Student: Which surface of the target, red algal vacuolar protein sorting-associated protein 29, does this 65-residue minibinder cover?
Target: MVLVLAIGDFHVPHRSPGLPQRFKTLLAPGKIQYIFCTGNLSSSEIDEYLRSVSPDVHIVAGDLDSTYYPDKAIVNVGNLSFGICHGHQIIPRDSKSANEALRREMGVDVLITGNSHAVEVWQSNDGGIFVSPGSATGAYTTVNHTVSPPSFVLMDVQGSKVVTYNYILEDTGLRVARENFDSFK
Starting binder: MKRARIELFETEDGFVPFEEFDPGFSREEKEREIEEAIRDFYDGVEGLTEEEAEELLRQAKERIR

Backbone model:
């Protein structure tokens, strides 16, 4: 059991004052082994915060970040390879075939991308797993001007199996959706 | 592959579950998925008490056939 966090699109302070306190409580130090951050932090305080939560933090550059972070990363977790990029490179952003092409180009089992209006997880016919954590702060994206609730995705990785937990903080309260995937790798 | 989607919603009156299974799950398989999900929710969701989790599990088992 390896816990992996997918999170991104913070836009602090320009679009949001910070991560919801409810999420800070949920993301207590000591449980999450990997953080894959899709970018658009926009402050060093967010970088420092993420490193306080997990010993192994991988941050890629979003379209609004400086060139300090790499454009993409590939990290092995168990039997699976995880690719991380912000997603501003996917045109059209909502195209499943474009997302599938990027996964194949990166040669990874699980593709994690930001720059989406909402949290989403899905699997392609060839077994690829796609994870979009949405915006950690609920800042709307430049793509469609839609305001979405704050969200992130936790993953329990065991061998070729991934259980995803989509955490969404709606005005009415927390919503958690659990779904299981097997890459058969 | 057949998939199970299990959700937990926080409301003013407590936590409300939702379950959706692809075709082909046996009753025993559905029970296992629900047990695992509720255990995971109890471990990960602040504010869900042990008593609430046990009641959610009992009620979910009554709903599946």
């Amino acid at each position: 059991m390896v816990l992996v966090l997918a999170i991104g699109d913070f836009h602090v302070p320009h679009r949001s004052p910070g991560l919801p306190q409810r999420f800070k409580t949920l993301l207590a130090p000591g449980k999450i082994q990997y953080i894959f951050c899709t970018g658009n932090l926009s402050s060093s305080e967010i970088d420092e915060y993420l490193r306080s939560v997990s010993p192994d933090v991988h941050i890629v550059a979003g379209d609004l970040d400086s060139t300090y972070y790499p454009d993409k990363a590939i990290v092995n977790v168990g039997n699976l390879s995880f690719g991380i990029c912000h997603g501003h490179q996917i045109i059209p952003r909502d195209s499943k075939s474009a997302n599938e092409a990027l996964r194949r180009e990166m040669g990874v089992d699980v593709l994690i991308t930001g720059n989406s209006h909402a949290v989403e997880v899905w699997q392609s016919n060839d077994g690829g797993i796609f994870v979009s954590p949405g915006s950690a702060t609920g800042a709307y994206t430049t793509v469609n001007h839609t305001v979405s609730p704050p969200s992130f995705v936790l993953m329990d990785v065991q061998g070729s199996k991934v259980v995803t937990y989509n955490y969404i903080l709606e005005d009415t309260g927390l919503r958690v959706a659990r779904e299981n995937f097997d890459s058969f790798k | 592959m057949k998939r199970a989607r299990i959700e937990l919603f926080e409301t003013e009156d407590g936590f409300v579950p939702f379950e959706e299974f692809d075709p082909g799950f046996s009753r025993e398989e559905k029970e296992r998925e629900i047990e695992e999900a509720i255990r995971d929710f109890y471990d990960g969701v602040e504010g869900l008490t042990e008593e609430e989790a046990e009641e959610l599990l009992r009620q979910a088992k009554e709903r599946i056939r």

Tutor: Mainly the target's last strands. The binder's first strand pairs with target L174 to N180, its first helix lies over target Y165 and R178, and a loop reaches target R22. These complexes are models, and every binding outcome is a prediction drawn from them. The best design so far is our reference, beginning with this one.

Student: What does E10→D + G44→D do to the binder?

Tutor: E10 forms a salt bridge with target R22 and lies against G173 and L174, while G44 grazes target L26 and Y167. Predicted binding is greatly reduced. D10 keeps the bridge but loses G173, and D44 only brushes Y167. A charge near hydrophobic side chains may be costly at 44, though either mutation could be responsible.

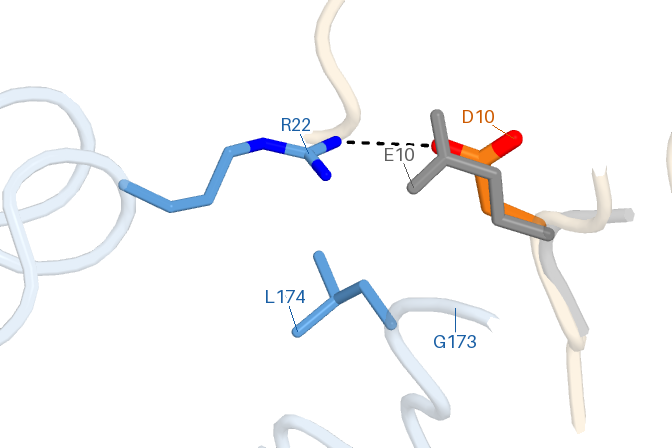
E10→D beside target R22, G173 and L174, with the old side chain gray, the new one orange and target residues blue. The close-ups each come from a single predicted structure, whose polar contacts are dashed; a bond that most other predictions lack is treated as absent in the text.

Student: And E36→K?

Tutor: E36, on the first helix, pairs with target R178. Predicted binding is essentially unchanged. K36 hardly reaches the arginine, so this salt bridge seems dispensable, perhaps because binder D40 also supplies one.

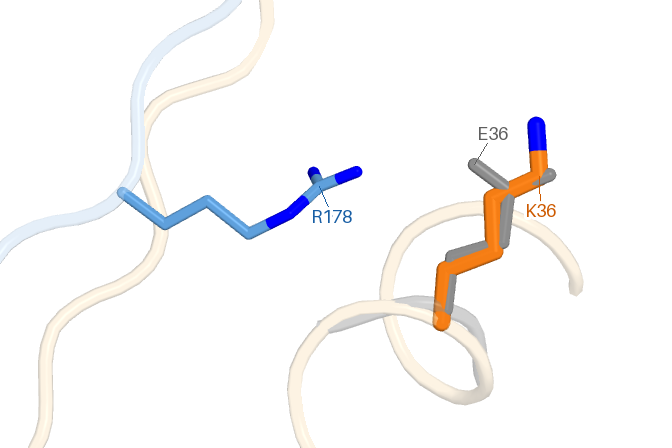
E36→K with target R178.

Student: What about E7→W + E46→N?

Tutor: E7 bridges to target R175 and touches A177, and the backbone of loop residue E46 hydrogen-bonds to target R22. The pair is predicted to weaken binding. W7 lies against target I168 and R175 to A177, and N46 hydrogen-bonds to target Y167. Those gains may not repay the lost charge pair and hydrogen bond.

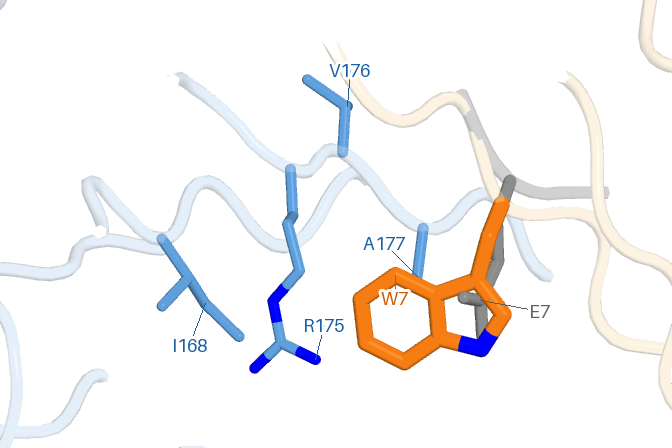
E7→W among target I168, R175, V176 and A177.

Student: How does D43→W + G44→I fare?

Tutor: Binder D43 has no lasting target contact, and G44 only skims target L26 and Y167. Predicted binding stays about level. W43 finds no partner, while I44 meets target L3, L154 and Y165 and makes a backbone hydrogen bond to Y167. Losses elsewhere, including binder E33's bridge to target R178, may offset that packing.

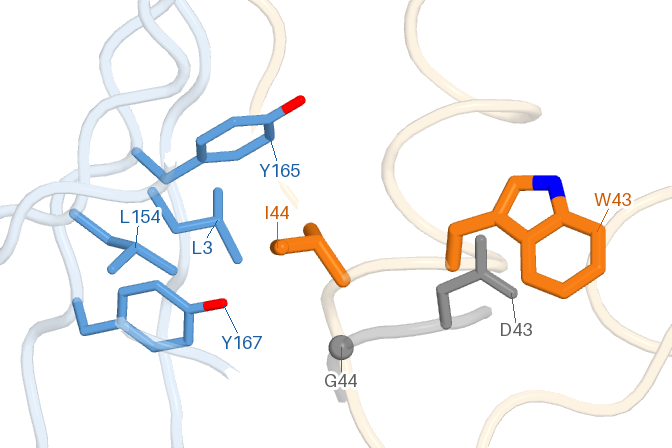
G44→I and D43→W with target L3, L154, Y165 and Y167.

Student: Suppose we take E10→Y + E46→R.

Tutor: Both glutamates contact target R22, E10 through its charge and E46 through its backbone. Predicted binding is reduced. Y10 retains only the backbone pairing with target L174, and R46 puts a positive charge near R22. Replacing attraction with repulsion is a plausible cause.

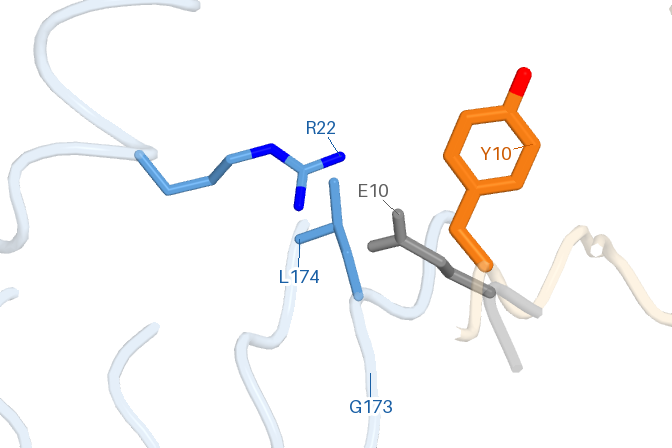
E10→Y with target R22, G173 and L174.

Student: What of G44→L alone?

Tutor: That glycine in the first helix makes only glancing contact with target L26 and Y167. Leucine is predicted to strengthen binding, and this mutant becomes the reference. L44 nestles against target L154 and Y165, its backbone hydrogen-bonds to Y167, and binder V45 now reaches target V176. It probably covers a hydrophobic patch that glycine leaves bare, and it also suits a helix better.

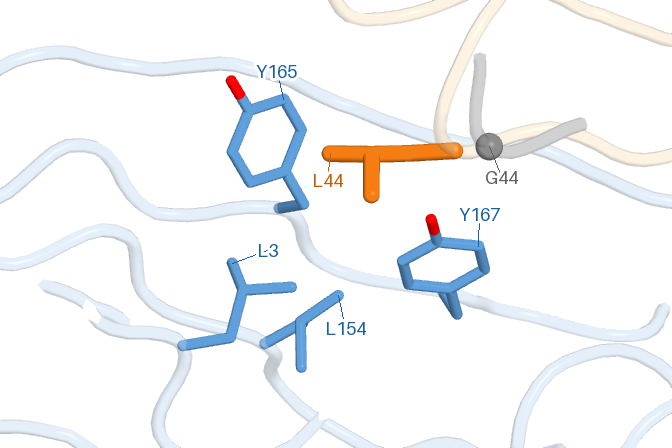
G44→L with target L3, L154, Y165 and Y167.

Student: And E10→R + D43→L on top of that?

Tutor: E10 holds target R22, G173 and L174, and D43 just brushes target K31. Predicted binding drops sharply. The mutant has no reliable modeled placement, so new contacts cannot be read. Arginine facing R22 could repel it, but L43's share is unknown.

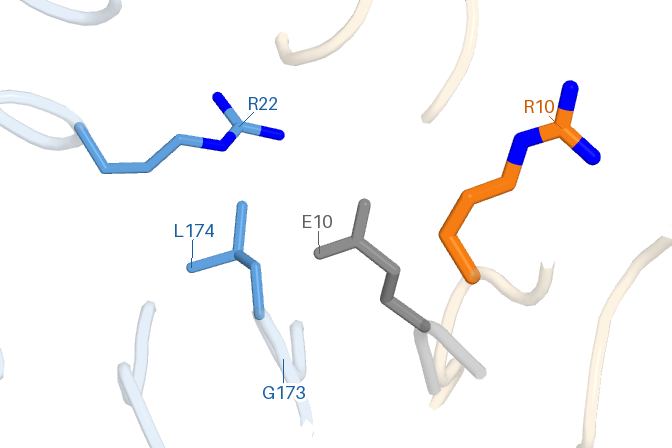
E10→R with target R22, G173 and L174.

Student: What happens with R3→Y + E10→I?

Tutor: Binder R3 hydrogen-bonds to target Q123, bridges to E179 and touches F181, while E10 pairs with target R22. There is little change in predicted binding, so the reference stays. Y3 hydrogen-bonds to E179, and I10 keeps the backbone pairing and packing with target L174. The R22 bridge therefore appears nonessential, at least in this combination.

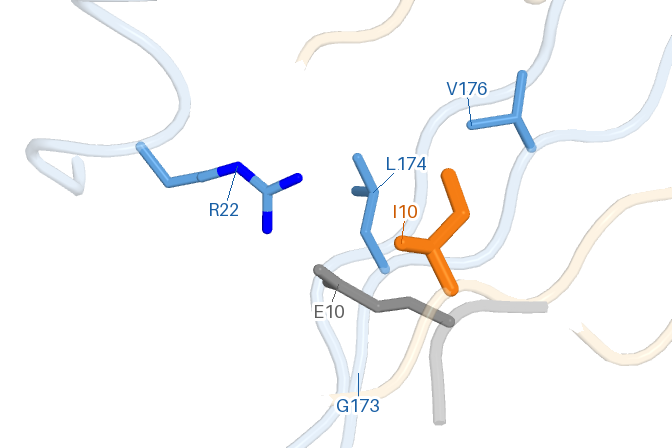
E10→I with target R22, G173, L174 and V176.

Student: How about I6→F + E55→R?

Tutor: I6 pairs backbone to backbone with target R178, and E55, on the second helix, has no steady target contact. Predicted binding is improved, and both mutations enter the reference. F6 keeps the same pairing and R55 remains out of contact. Elsewhere, binder E46 settles against target L26, and binder R5 rests on target E179 and no longer lies near R175's like charge. The benefit may be indirect, and neither mutation can be credited alone.

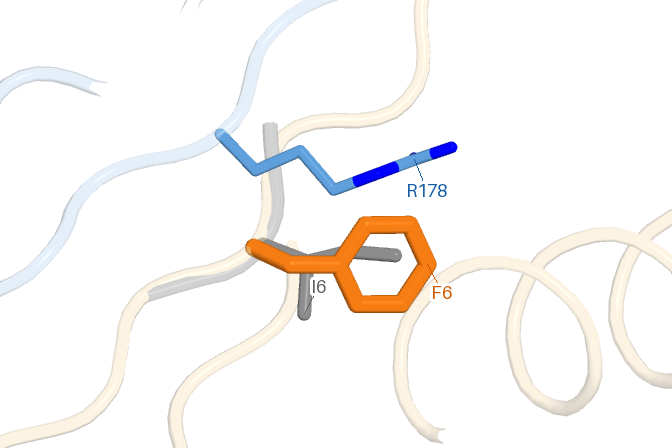
I6→F with target R178.

Student: What does M1→L do?

Tutor: The binder's first residue lies on target N180, D182 and F184. Predicted binding is much the same. L1 touches target F181 and F184, apparently trading one loose hydrophobic contact for another.

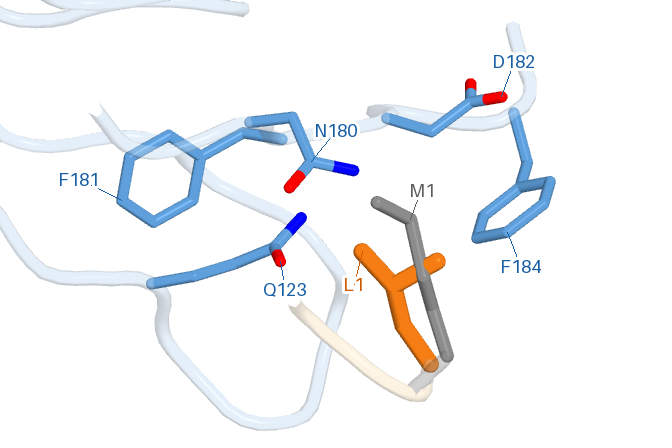
M1→L with target Q123, N180, F181, D182 and F184.

Student: And F9→W + A60→L?

Tutor: F9 rests against target R175, while A60 in the second helix is out of contact. Together they are predicted to strengthen binding, and both are carried forward. W9 also rests on R175, and L60 has no target partner. A broader ring might cover the arginine better, or leucine might steady the binder's fold, but the contacts do not settle it.

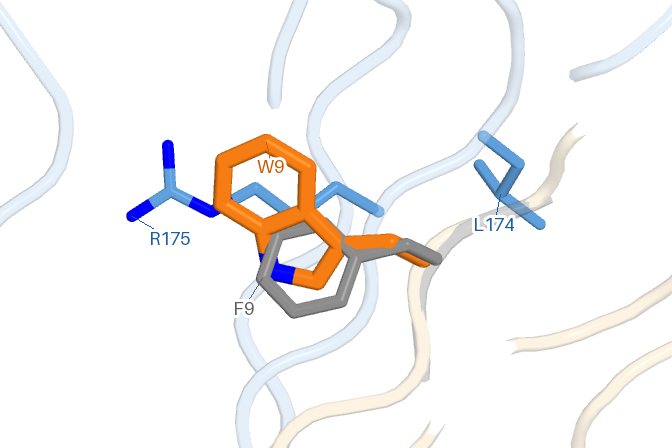
F9→W with target L174 and R175.

Student: What about S26→T?

Tutor: Binder S26 sits in a loop with no steady target contact. Predicted binding is effectively unchanged. T26 makes none either, as expected for a mild substitution away from the interface.

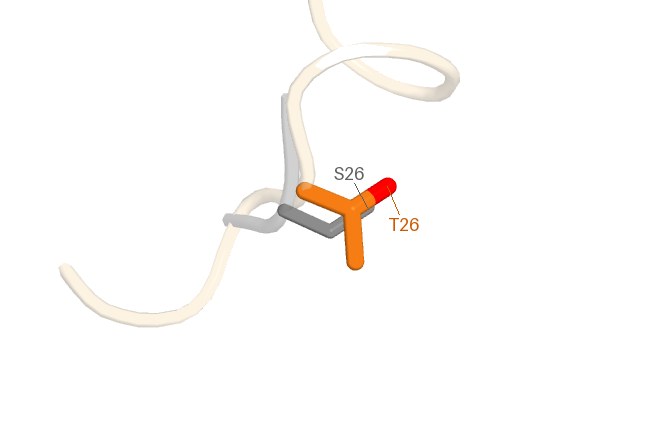
S26→T, with no target residue near enough to draw.

Student: How does R5→E + D40→E turn out?

Tutor: R5 forms a salt bridge with target E179. D40 bridges to target R178 and hydrogen-bonds to Y165. This mutant is predicted to weaken binding greatly. E5 now faces E179's negative charge, and the longer E40 keeps those bonds but approaches target D156. Repulsion at either site could explain the loss.

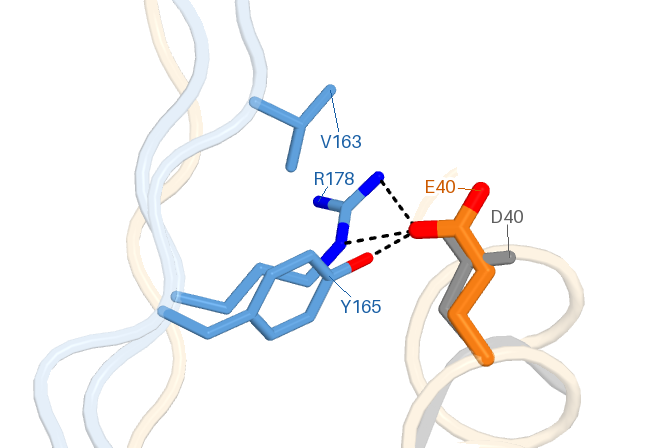
D40→E with target V163, Y165 and R178.

Student: And E7→P + V45→T?

Tutor: E7 contacts target R175 and A177 from the paired strand, and V45 leans on target V176. Predicted binding is far lower, and the complex cannot be modeled with confidence. Proline removes E7's charge and likely distorts the strand, while threonine adds polarity at a hydrophobic contact. Their effects cannot be separated.

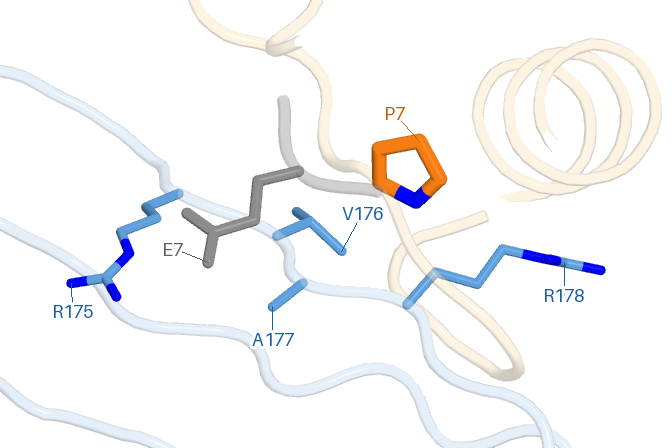
E7→P laid onto the reference's pose, with target R175, V176, A177 and R178.

Student: What comes of E36→D + F41→D?

Tutor: E36 bridges to target R178, and F41 lies against V176 and R178. Predicted binding is reduced. D36 loses contact, while D41 bridges to R178, touches target V163 and Y165, and makes a backbone hydrogen bond to Y165. Binder D40 loses its own bond to that tyrosine. Since E36→K is tolerated, losing the ring's cover over V176 is the likelier cause.

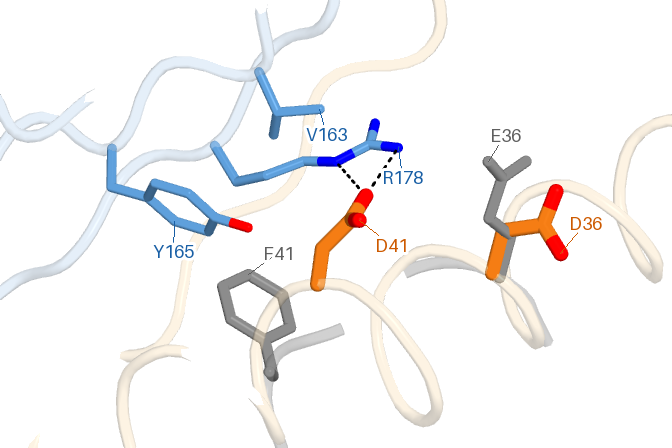
F41→D and E36→D with target V163, Y165 and R178, the old binder laid onto the new pose.

Student: What if we make M1→S?

Tutor: In this reference M1 lies across target F181, D182 and F184. Predicted binding holds about steady. S1 scarcely reaches F184, suggesting that this terminal packing contributes little.

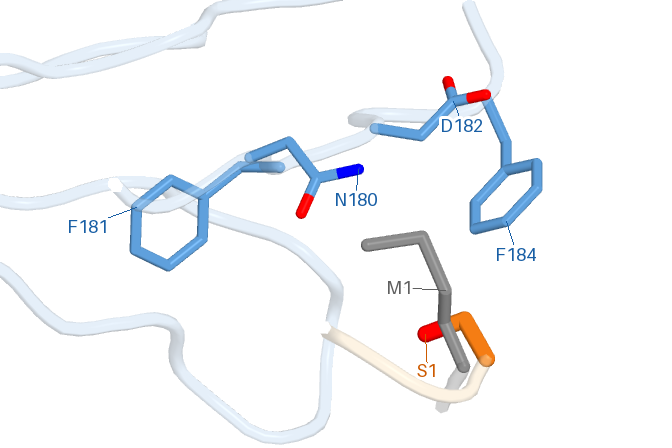
M1→S with target N180, F181, D182 and F184.

Student: And M1→S + E46→P?

Tutor: M1 has those same partners, and E46 rests on target T25 and L26. Again, predicted binding is about unchanged. S1 has no lasting contact, and P46 still touches L26. The loop seems to accept proline and to need no charge here.

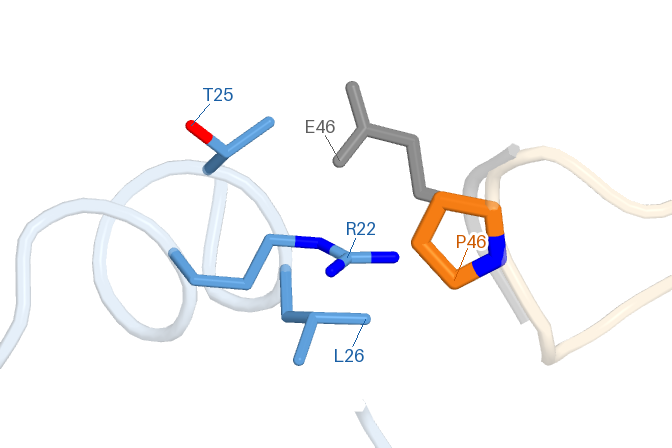
E46→P with target R22, T25 and L26.

Student: What does F6→W do?

Tutor: F6 pairs through its backbone with target R178. Tryptophan is predicted to weaken binding. W6 keeps the pairing and adds packing on R178, but binder E7 loses its bridge to target R175. The larger ring may nudge the strand out of its preferred position.

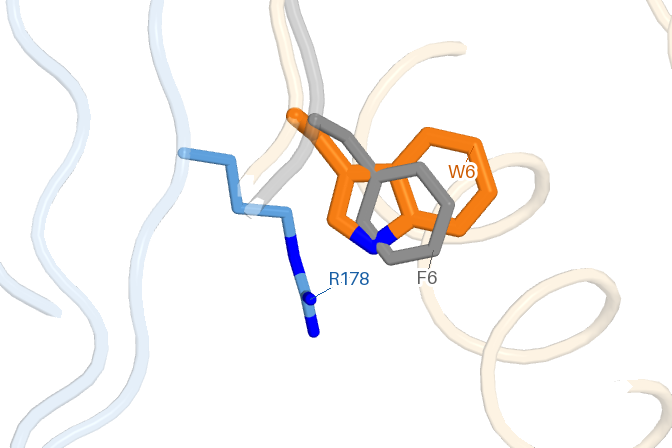
F6→W with target R178.

Student: Which design comes out best overall?

Tutor: The one carrying I6→F + F9→W + G44→L + E55→R + A60→L. Its predicted binding is greatly improved over the start, and its interface is modeled with confidence.
Final binder: MKRARFELWETEDGFVPFEEFDPGFSREEKEREIEEAIRDFYDLVEGLTEEEAERLLRQLKERIR

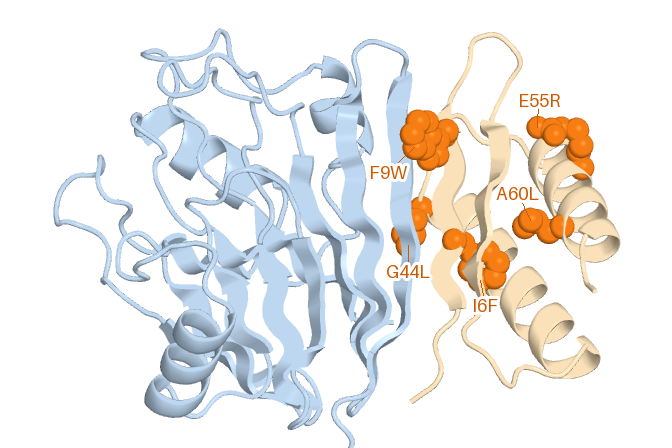
The whole final complex, with the target pale blue, the binder pale orange and side chains that differ from the start as orange spheres.

Student: So what does this target want from a binder?

Tutor: The predictions favor an intact strand whose positions 6, 8 and 10 pair with the backbone of target R178, V176 and L174. Along it, they favor a positive residue at 5 facing target E179, glutamate at 7 facing R175, phenylalanine at 6 and tryptophan at 9, though these preferences come from paired mutations. The clearest single gain is leucine at binder 44, on the hydrophobic patch around target Y165. Nearby, they favor keeping binder D40 against target Y165 and R178, with hydrophobic residues at 41 and 45 over V176. Binder positions 1, 26 and 36 tolerate the substitutions tried.

The predictions argue against tryptophan at binder 6 and, less directly, against proline in the paired strand, aspartate at 41 or 44, and like charges facing target R22, E179 or D156.